Engineer: The target is a tyrosinase copper-binding domain-containing protein from Pezizomycotina.

Target sequence: MRFSLTTMVAALAAIPHATATLKDVDEWDILAGKALANQVLYQFTKPRYTDSECTPFNAAVRREWGSLTKQERKEYIDAVICLTKSPSKIDPALAPGARTRYDDFVAVHINQTLRIHTTGNFLTWHRYFTWAYEQALRNECGYTGYQPYWSWGKYVDDLLGSPIFDGSEYSMSGDGSYIPHDGPEVFEGVFLEPGNGGGCVTSGPFKNFTVNLGPLWVTLNVPGVEKQNGTGLDYNPRCLRRDINPDAARWTTVEEVVDLINNYRDISSFQDRLQGDFVNGYIGVHTGGHYTIGGDPAGDFYASPGDPAFFLHHAAIDRVFWTWQNLDPARRTFVVYGPTLLPGRGPSPNATLDDVQYFDVLAEAKTILSLFCKCREA

Starting minibinder sequence: MELDDEEFQELYKALKEAAESGDHDKAAVVLASRAFARYLNKNSPDVRLTPKEREFAKLLVKLRR

Predicted complex (target, then binder):
Amino acid sequence: MRFSLTTMVAALAAIPHATATLKDVDEWDILAGKALANQVLYQFTKPRYTDSECTPFNAAVRREWGSLTKQERKEYIDAVICLTKSPSKIDPALAPGARTRYDDFVAVHINQTLRIHTTGNFLTWHRYFTWAYEQALRNECGYTGYQPYWSWGKYVDDLLGSPIFDGSEYSMSGDGSYIPHDGPEVFEGVFLEPGNGGGCVTSGPFKNFTVNLGPLWVTLNVPGVEKQNGTGLDYNPRCLRRDINPDAARWTTVEEVVDLINNYRDISSFQDRLQGDFVNGYIGVHTGGHYTIGGDPAGDFYASPGDPAFFLHHAAIDRVFWTWQNLDPARRTFVVYGPTLLPGRGPSPNATLDDVQYFDVLAEAKTILSLFCKCREA
Amino acid sequence: MELDDEEFQELYKALKEAAESGDHDKAAVVLASRAFARYLNKNSPDVRLTPKEREFAKLLVKLRR
């Protein structure tokens, strides 16, 4: 394809009728612009690792939540609610508490928790999991966009005033009601200050949402939130509880994200920093985002997808990974590092590109290698 | 296509006007992205972006759909 400068300039020309601003663009977005440019060039020079039907011209583009119009946010929210009202497809003998299509996602995550955290599967499994959720919204619930992401650093100074958590009908709801409580222990000896929530969400589209699975890992120190016996896959209906947490949000600033992307150049150091260096009291952007939502189930290691904000968080995690990969795509496209089982739960082989990831009724099984052969902006 | 500095500035102005209009050809943004990567490889091989290059990157993110 040949395109002259004159042709590109002409194709960009339009009759002015609306204005956009660059005021909301942060340092992560600058790195993302460079990553986009590199990805496009890489795809034109390395086509054998891309789907032949997937080009830079037709790639899916995920958008930052605050950049969506109220109508676009409503379309996403309505699709999520549709999944919460659609019947489960997972075998009820495997997950008797999964009653809705939304619950299928929670059940699969619960069942695989020990293989998908602090392992070589972490980043790619959650990439594909978020894509499967996006496909369910689009194919089963009529959503016409792609999975939005929570760009944490834009909102760290005003979480409850943010378009994600302001409690309006165009948000992912707000905080839980206030219950006095102690802050969570994130890891042995690593504590956060509590937020000002702790109770049921009382505002926005998810105020009547029912959490059906878990809890298995209780981090919310309020009366009545107790670990479920067994596998966490039995029916345990309860309100969505949140504890929106400014102390956790400190780990998700633009500066933290930029430092991670620029200064951790191998998959091992990048992935370890992203997940958290808990022994040294560093919780990282991944853990920081989950505990910023807080509560039950967002703070639960196993059941966290039970809060719909999970998917905006993990789309952002995938965007961090996407940005990092595409700053050096020749070296970083096909990367894997880590064991296949959570350290401390026994020996396991290291993950390889040929390892297969299984998603039950959410998506077809794929190798780790095949998950890198996509031409979408995460 | 490899841009010289004048062509880079001309493309920057076109991207800025497209961002202000709210309507643009998606294919042109893809091609501008490729041209930007080639420009950066030639003119700014380290990780630091000049002020103009930073503004260009911001426009690409804003216009990418």

Analyst: All structures and outcomes here are computed predictions, and none is a measurement.

Engineer: Binder R64, in the tail, rests against target L36 and V61 and hydrogen-bonds to the backbone of target P56. How does R64Y change binding?

Analyst: It boosts predicted binding, so R64Y enters the parent sequence. Tyrosine keeps the same contacts. Elsewhere, binder K26 gains a hydrogen bond to the backbone of target A59, while binder D25 loses its backbone bond to target A11. An aromatic ring may suit the nonpolar leucine and valine better than a charged group does.

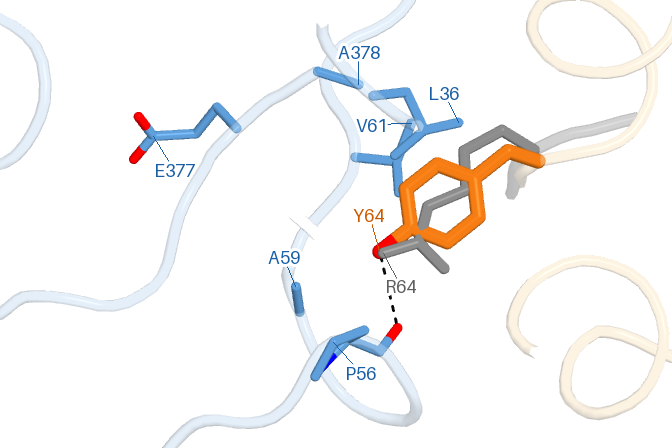
R64Y, with the old side chain gray, the new one orange, and target residues including L36, P56, A59 and V61 blue. Dashes in these pictures mark polar contacts in a single prediction; only those that persist from model to model count as bonds in the text.

Engineer: Binder M1 touches target S4, L5 and M8. Does binding get worse or better with M1L?

Analyst: Much worse, the prediction says. The variant has no reliable placement on the target, so its contacts are unknown. Branched leucine may fit less easily than flexible methionine.

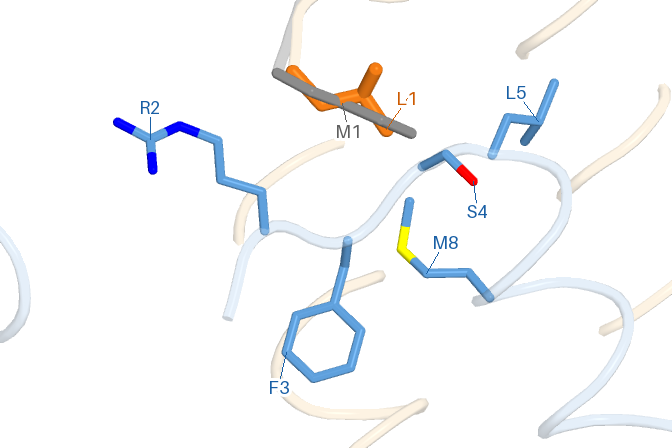
M1L beside target S4, L5 and M8.

Engineer: M1Y/L31K changes that methionine along with binder L31, which meets target F3 and M8 from helix 2. Is this variant stronger or weaker than the parent sequence?

Analyst: Far weaker in the model, with no dependable bound structure. Lysine would put a charge against two hydrophobic side chains, a plausible cost. Both replacements of binder M1 accompany large setbacks, though, so L31K cannot take the blame alone.

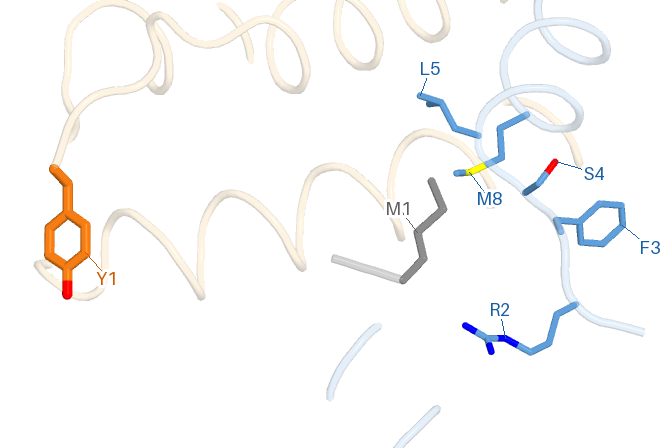
M1Y, laid onto the earlier design's pose, near target F3, S4, L5 and M8.

Engineer: Binder V30, in helix 2, sits against target P56 and F57. What does V30I do to binding?

Analyst: It sharply erodes predicted binding. Isoleucine keeps both contacts and also reaches target V40, but binder K26 loses its hydrogen bond to target A59. The extra carbon may crowd a snug site and disturb the neighboring bond.

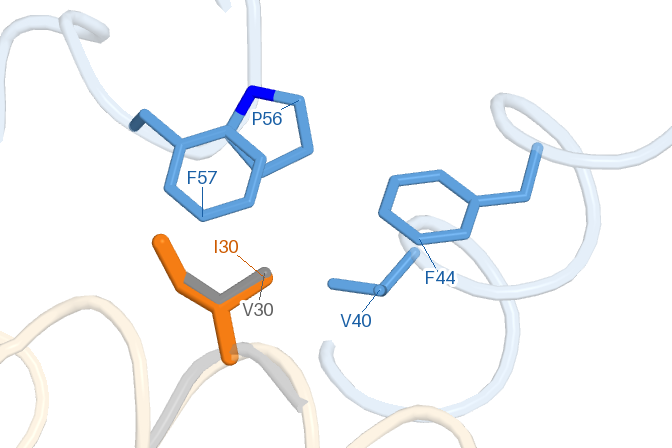
V30I among target V40, F44, P56 and F57.

Engineer: Binder R34, in helix 2, lies on target L41 and F44, while binder Y64 contacts target L36, P56 and V61. Is binding worse or better with R34W/Y64H?

Analyst: Far worse, by prediction, and no trustworthy pose emerges. Rigid tryptophan might not fit where arginine can bend, and histidine offers less nonpolar surface than tyrosine. Their effects cannot be separated.

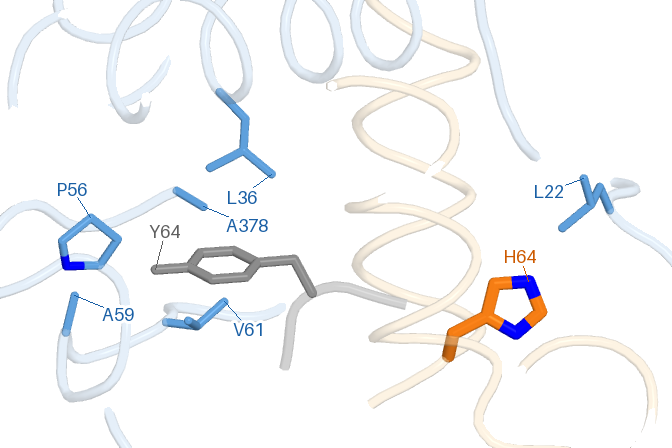
Y64H, overlaid on the earlier design's pose, with target L36, P56, A59 and V61.

Engineer: In helix 1, binder E10 touches target V9, and binder L15 touches target L12. Is E10V/L15K a stronger or weaker binder than the parent sequence?

Analyst: It is predicted to be much weaker, and its position on the target is uncertain. Replacing a leucine-to-leucine contact with a charged side chain could be costly, and valine is less suited to helices than glutamate. Either mutation may contribute.

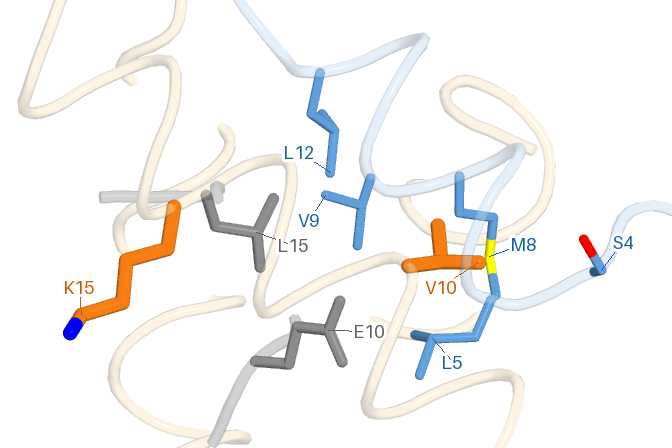
E10V/L15K, placed on the earlier design's pose, near target L5, M8, V9 and L12.

Engineer: Binder A19, in helix 1, only grazes target A20, and binder K62, in helix 3, leans on target L22. How does A19H/K62V affect binding?

Analyst: It improves predicted binding, and both mutations join the parent sequence. Each new side chain contacts target A20 and L22. Binder D23, K26 and V30 also gain contacts with target I15, F57 and F44, respectively, though binder A14 leaves target L12. The pair probably encloses this stretch of target more fully, but neither mutation earns the credit alone.

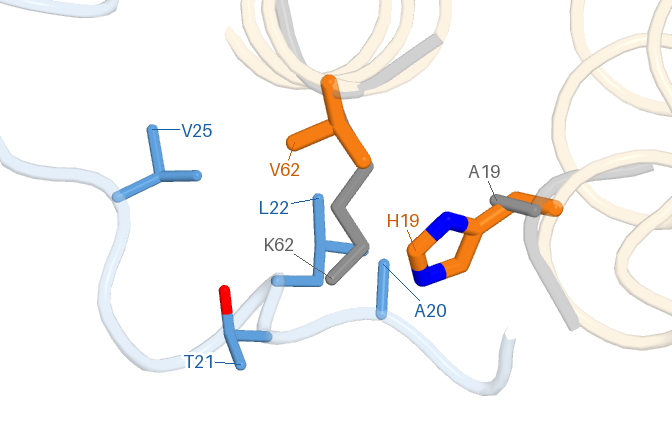
A19H/K62V around target A20, T21, L22 and V25.

Engineer: Binder S21, at the end of helix 1, brushes target P16 and H17. Does S21T make binding worse or better?

Analyst: Most likely neither, according to the prediction, so serine stays. Threonine touches the same residues just as lightly, suggesting that its added methyl group finds little to grip.

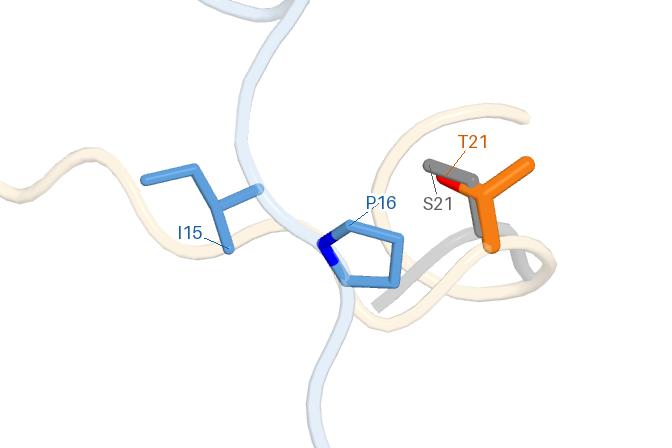
S21T near target I15 and P16.

Engineer: Binder D23, in the loop after helix 1, contacts target A13 and I15. Binder K26, in helix 2, touches target F57 and bonds to the backbone of target A59. Is D23N/K26R stronger or weaker than the parent sequence?

Analyst: Stronger, as modelled, and both mutations carry forward. Binder N23 hydrogen-bonds to the backbone of target L12 and touches target A14. Binder R26 still lies on target F57 and now bonds to the target backbone at P56, F57 and A59. Binder A14 regains target L12, and binder H19 adds target T21.

Both mutations add hydrogen-bond donors, which plausibly suit the exposed carbonyls of these target loops. Their individual shares are unknown.

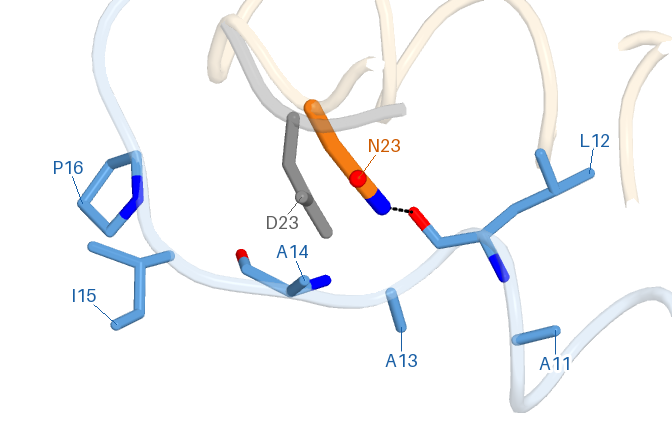
D23N alongside target L12, A13, A14 and I15.

Engineer: Binder S33, in helix 2, faces target A37 and V40. Briefly, how does S33A change binding?

Analyst: It leaves predicted binding about as is, and the parent sequence keeps serine. Alanine holds both contacts, although binder A14 slips off target L12. The hydroxyl group appears dispensable here.

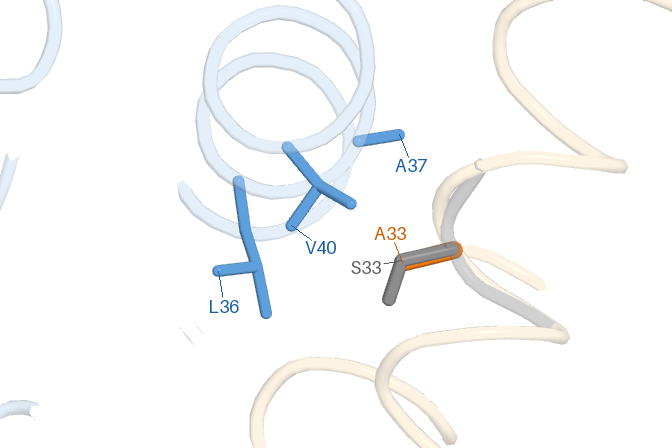
S33A opposite target L36, A37 and V40.

Engineer: Binder E10 now only skims target L5 and V9, while binder R26 bonds to the target backbone at P56, F57 and A59. Does binding get worse or better with E10Q/R26Q?

Analyst: The computed result is far worse. Binder Q10 settles against target L5, but Q26 loses arginine's hydrogen bonds and hardly reaches target F57. Nearby contacts rearrange: binder S21 and N23 lose their bonds to target H17 and L12, while binder H24 picks up target I15 and H17. Losing arginine's reach and donors is the likeliest cause, though R26Q is not isolated.

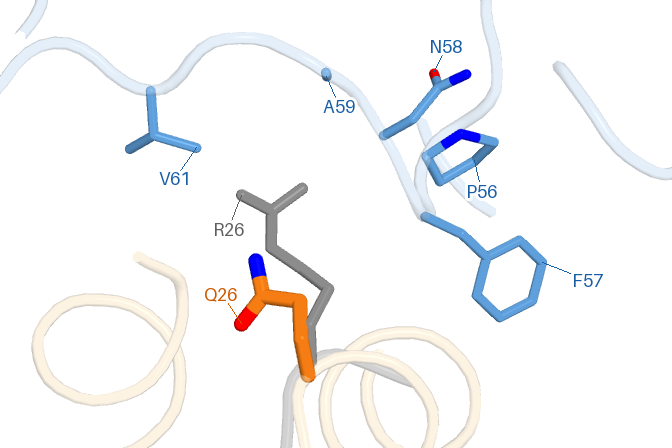
R26Q beside target P56, F57, N58 and A59.

Engineer: Binder K58, in helix 3, spans target V25 and I30. Is K58F stronger or weaker than the parent sequence?

Analyst: Weaker, by prediction. Phenylalanine keeps target V25 but loses I30. Among other shifts, binder V61 trades target D29 for A32, and binder L49 loses target K34. Lysine's flexible carbon chain may bridge the site better than a rigid ring, despite the nonpolar partners.

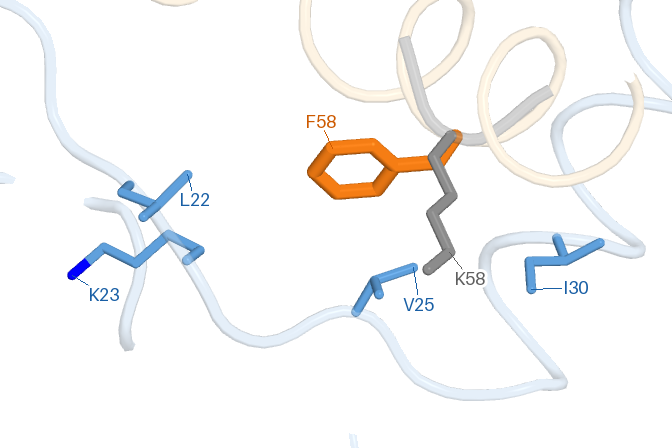
K58F with target L22, K23, V25 and I30.

Engineer: Binder N23 bonds to the backbone of target L12 and touches target A14, and binder L31 contacts target F3 and M8. What does N23K/L31M do to binding?

Analyst: Predicted binding stays about level, so neither mutation is kept. Binder K23 gives up the hydrogen bond and lies against target I15 and P16. Binder M31 keeps leucine's partners and adds target F44. Binder A14 loses target L12, and binder S21 loses its bond to target H17. The new packing may offset those losses.

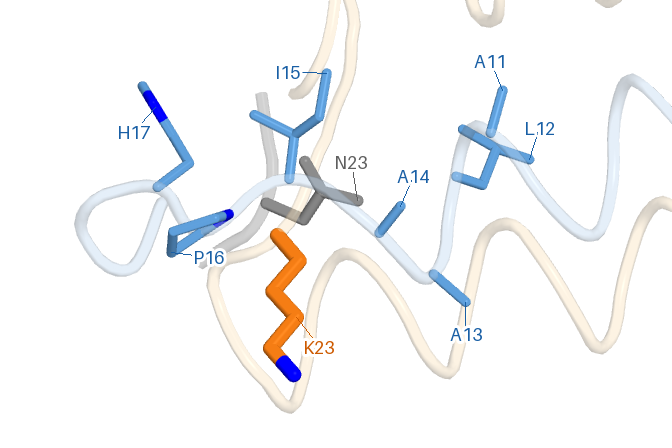
N23K along the target stretch from A11 to H17.

Engineer: In helix 2, binder A28 nestles against target A11 and L12, and binder A32 lightly touches target M8. Is binding worse or better with A28R/A32R?

Analyst: It is expected to be far worse, with no credible docked arrangement. Long, charged side chains probably cannot fit where the alanines face this hydrophobic helix, although either mutation could be responsible.

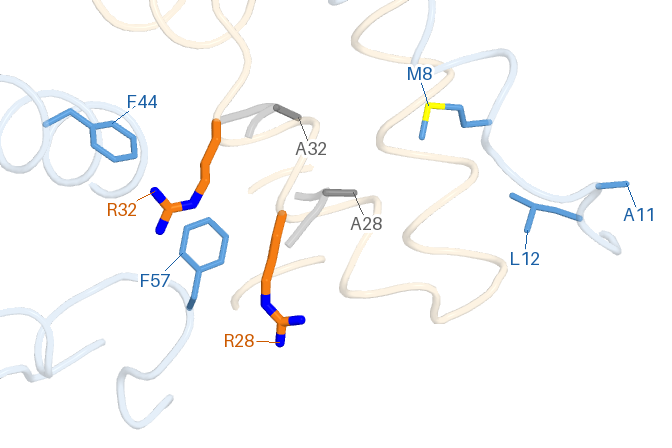
A28R/A32R, superimposed on the earlier design's pose, with target M8, A11, L12, F44 and F57.

Engineer: Which design comes out best overall?

Analyst: The A19H/D23N/K26R/K62V/R64Y variant, which has a confidently modelled interface and is predicted to bind far better than the starting design.

Final sequence: MELDDEEFQELYKALKEAHESGNHDRAAVVLASRAFARYLNKNSPDVRLTPKEREFAKLLVVLYR

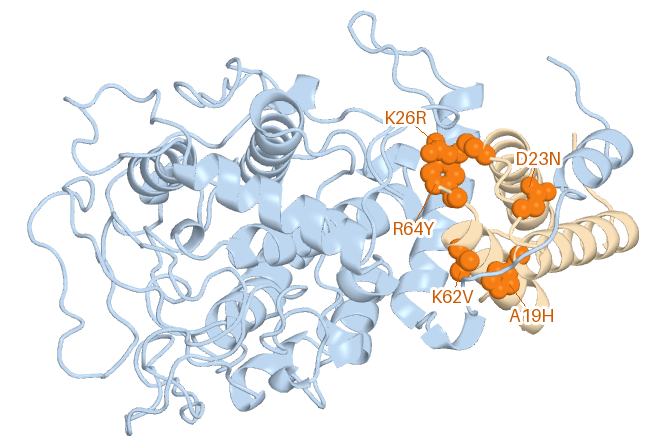
The whole final complex, with the target pale blue, the binder pale orange, and side chains that differ from the start as orange spheres.

Engineer: What does this target want from a binder?

Analyst: The predictions favor close nonpolar packing on its helices and hydrogen bonds to its backbone. Binder L11, A14, L15, A18, A28 and L31 cover the target's hydrophobic stretch from F3 to L12, while binder V30, S33 and R34 meet the helix running through target A37 to F44.

For backbone bonds, the favored binder residues are arginine at 26, paired with asparagine at 23, and tyrosine at 64, which also packs well. Histidine at 19 and valine at 62 are favored together around target L22, as is a flexible lysine at 58. Binder S21T, S33A and the N23K/L31M pair are tolerated without clear gain.

The predictions argue against extra bulk at binder position 30, phenylalanine at 58, and replacing M1, although the final contacts do not explain that methionine's importance. With less certainty, because the evidence comes from paired mutations, they also disfavor R34W/Y64H, shortening R26, and placing charges at binder positions 15, 28, 31 or 32.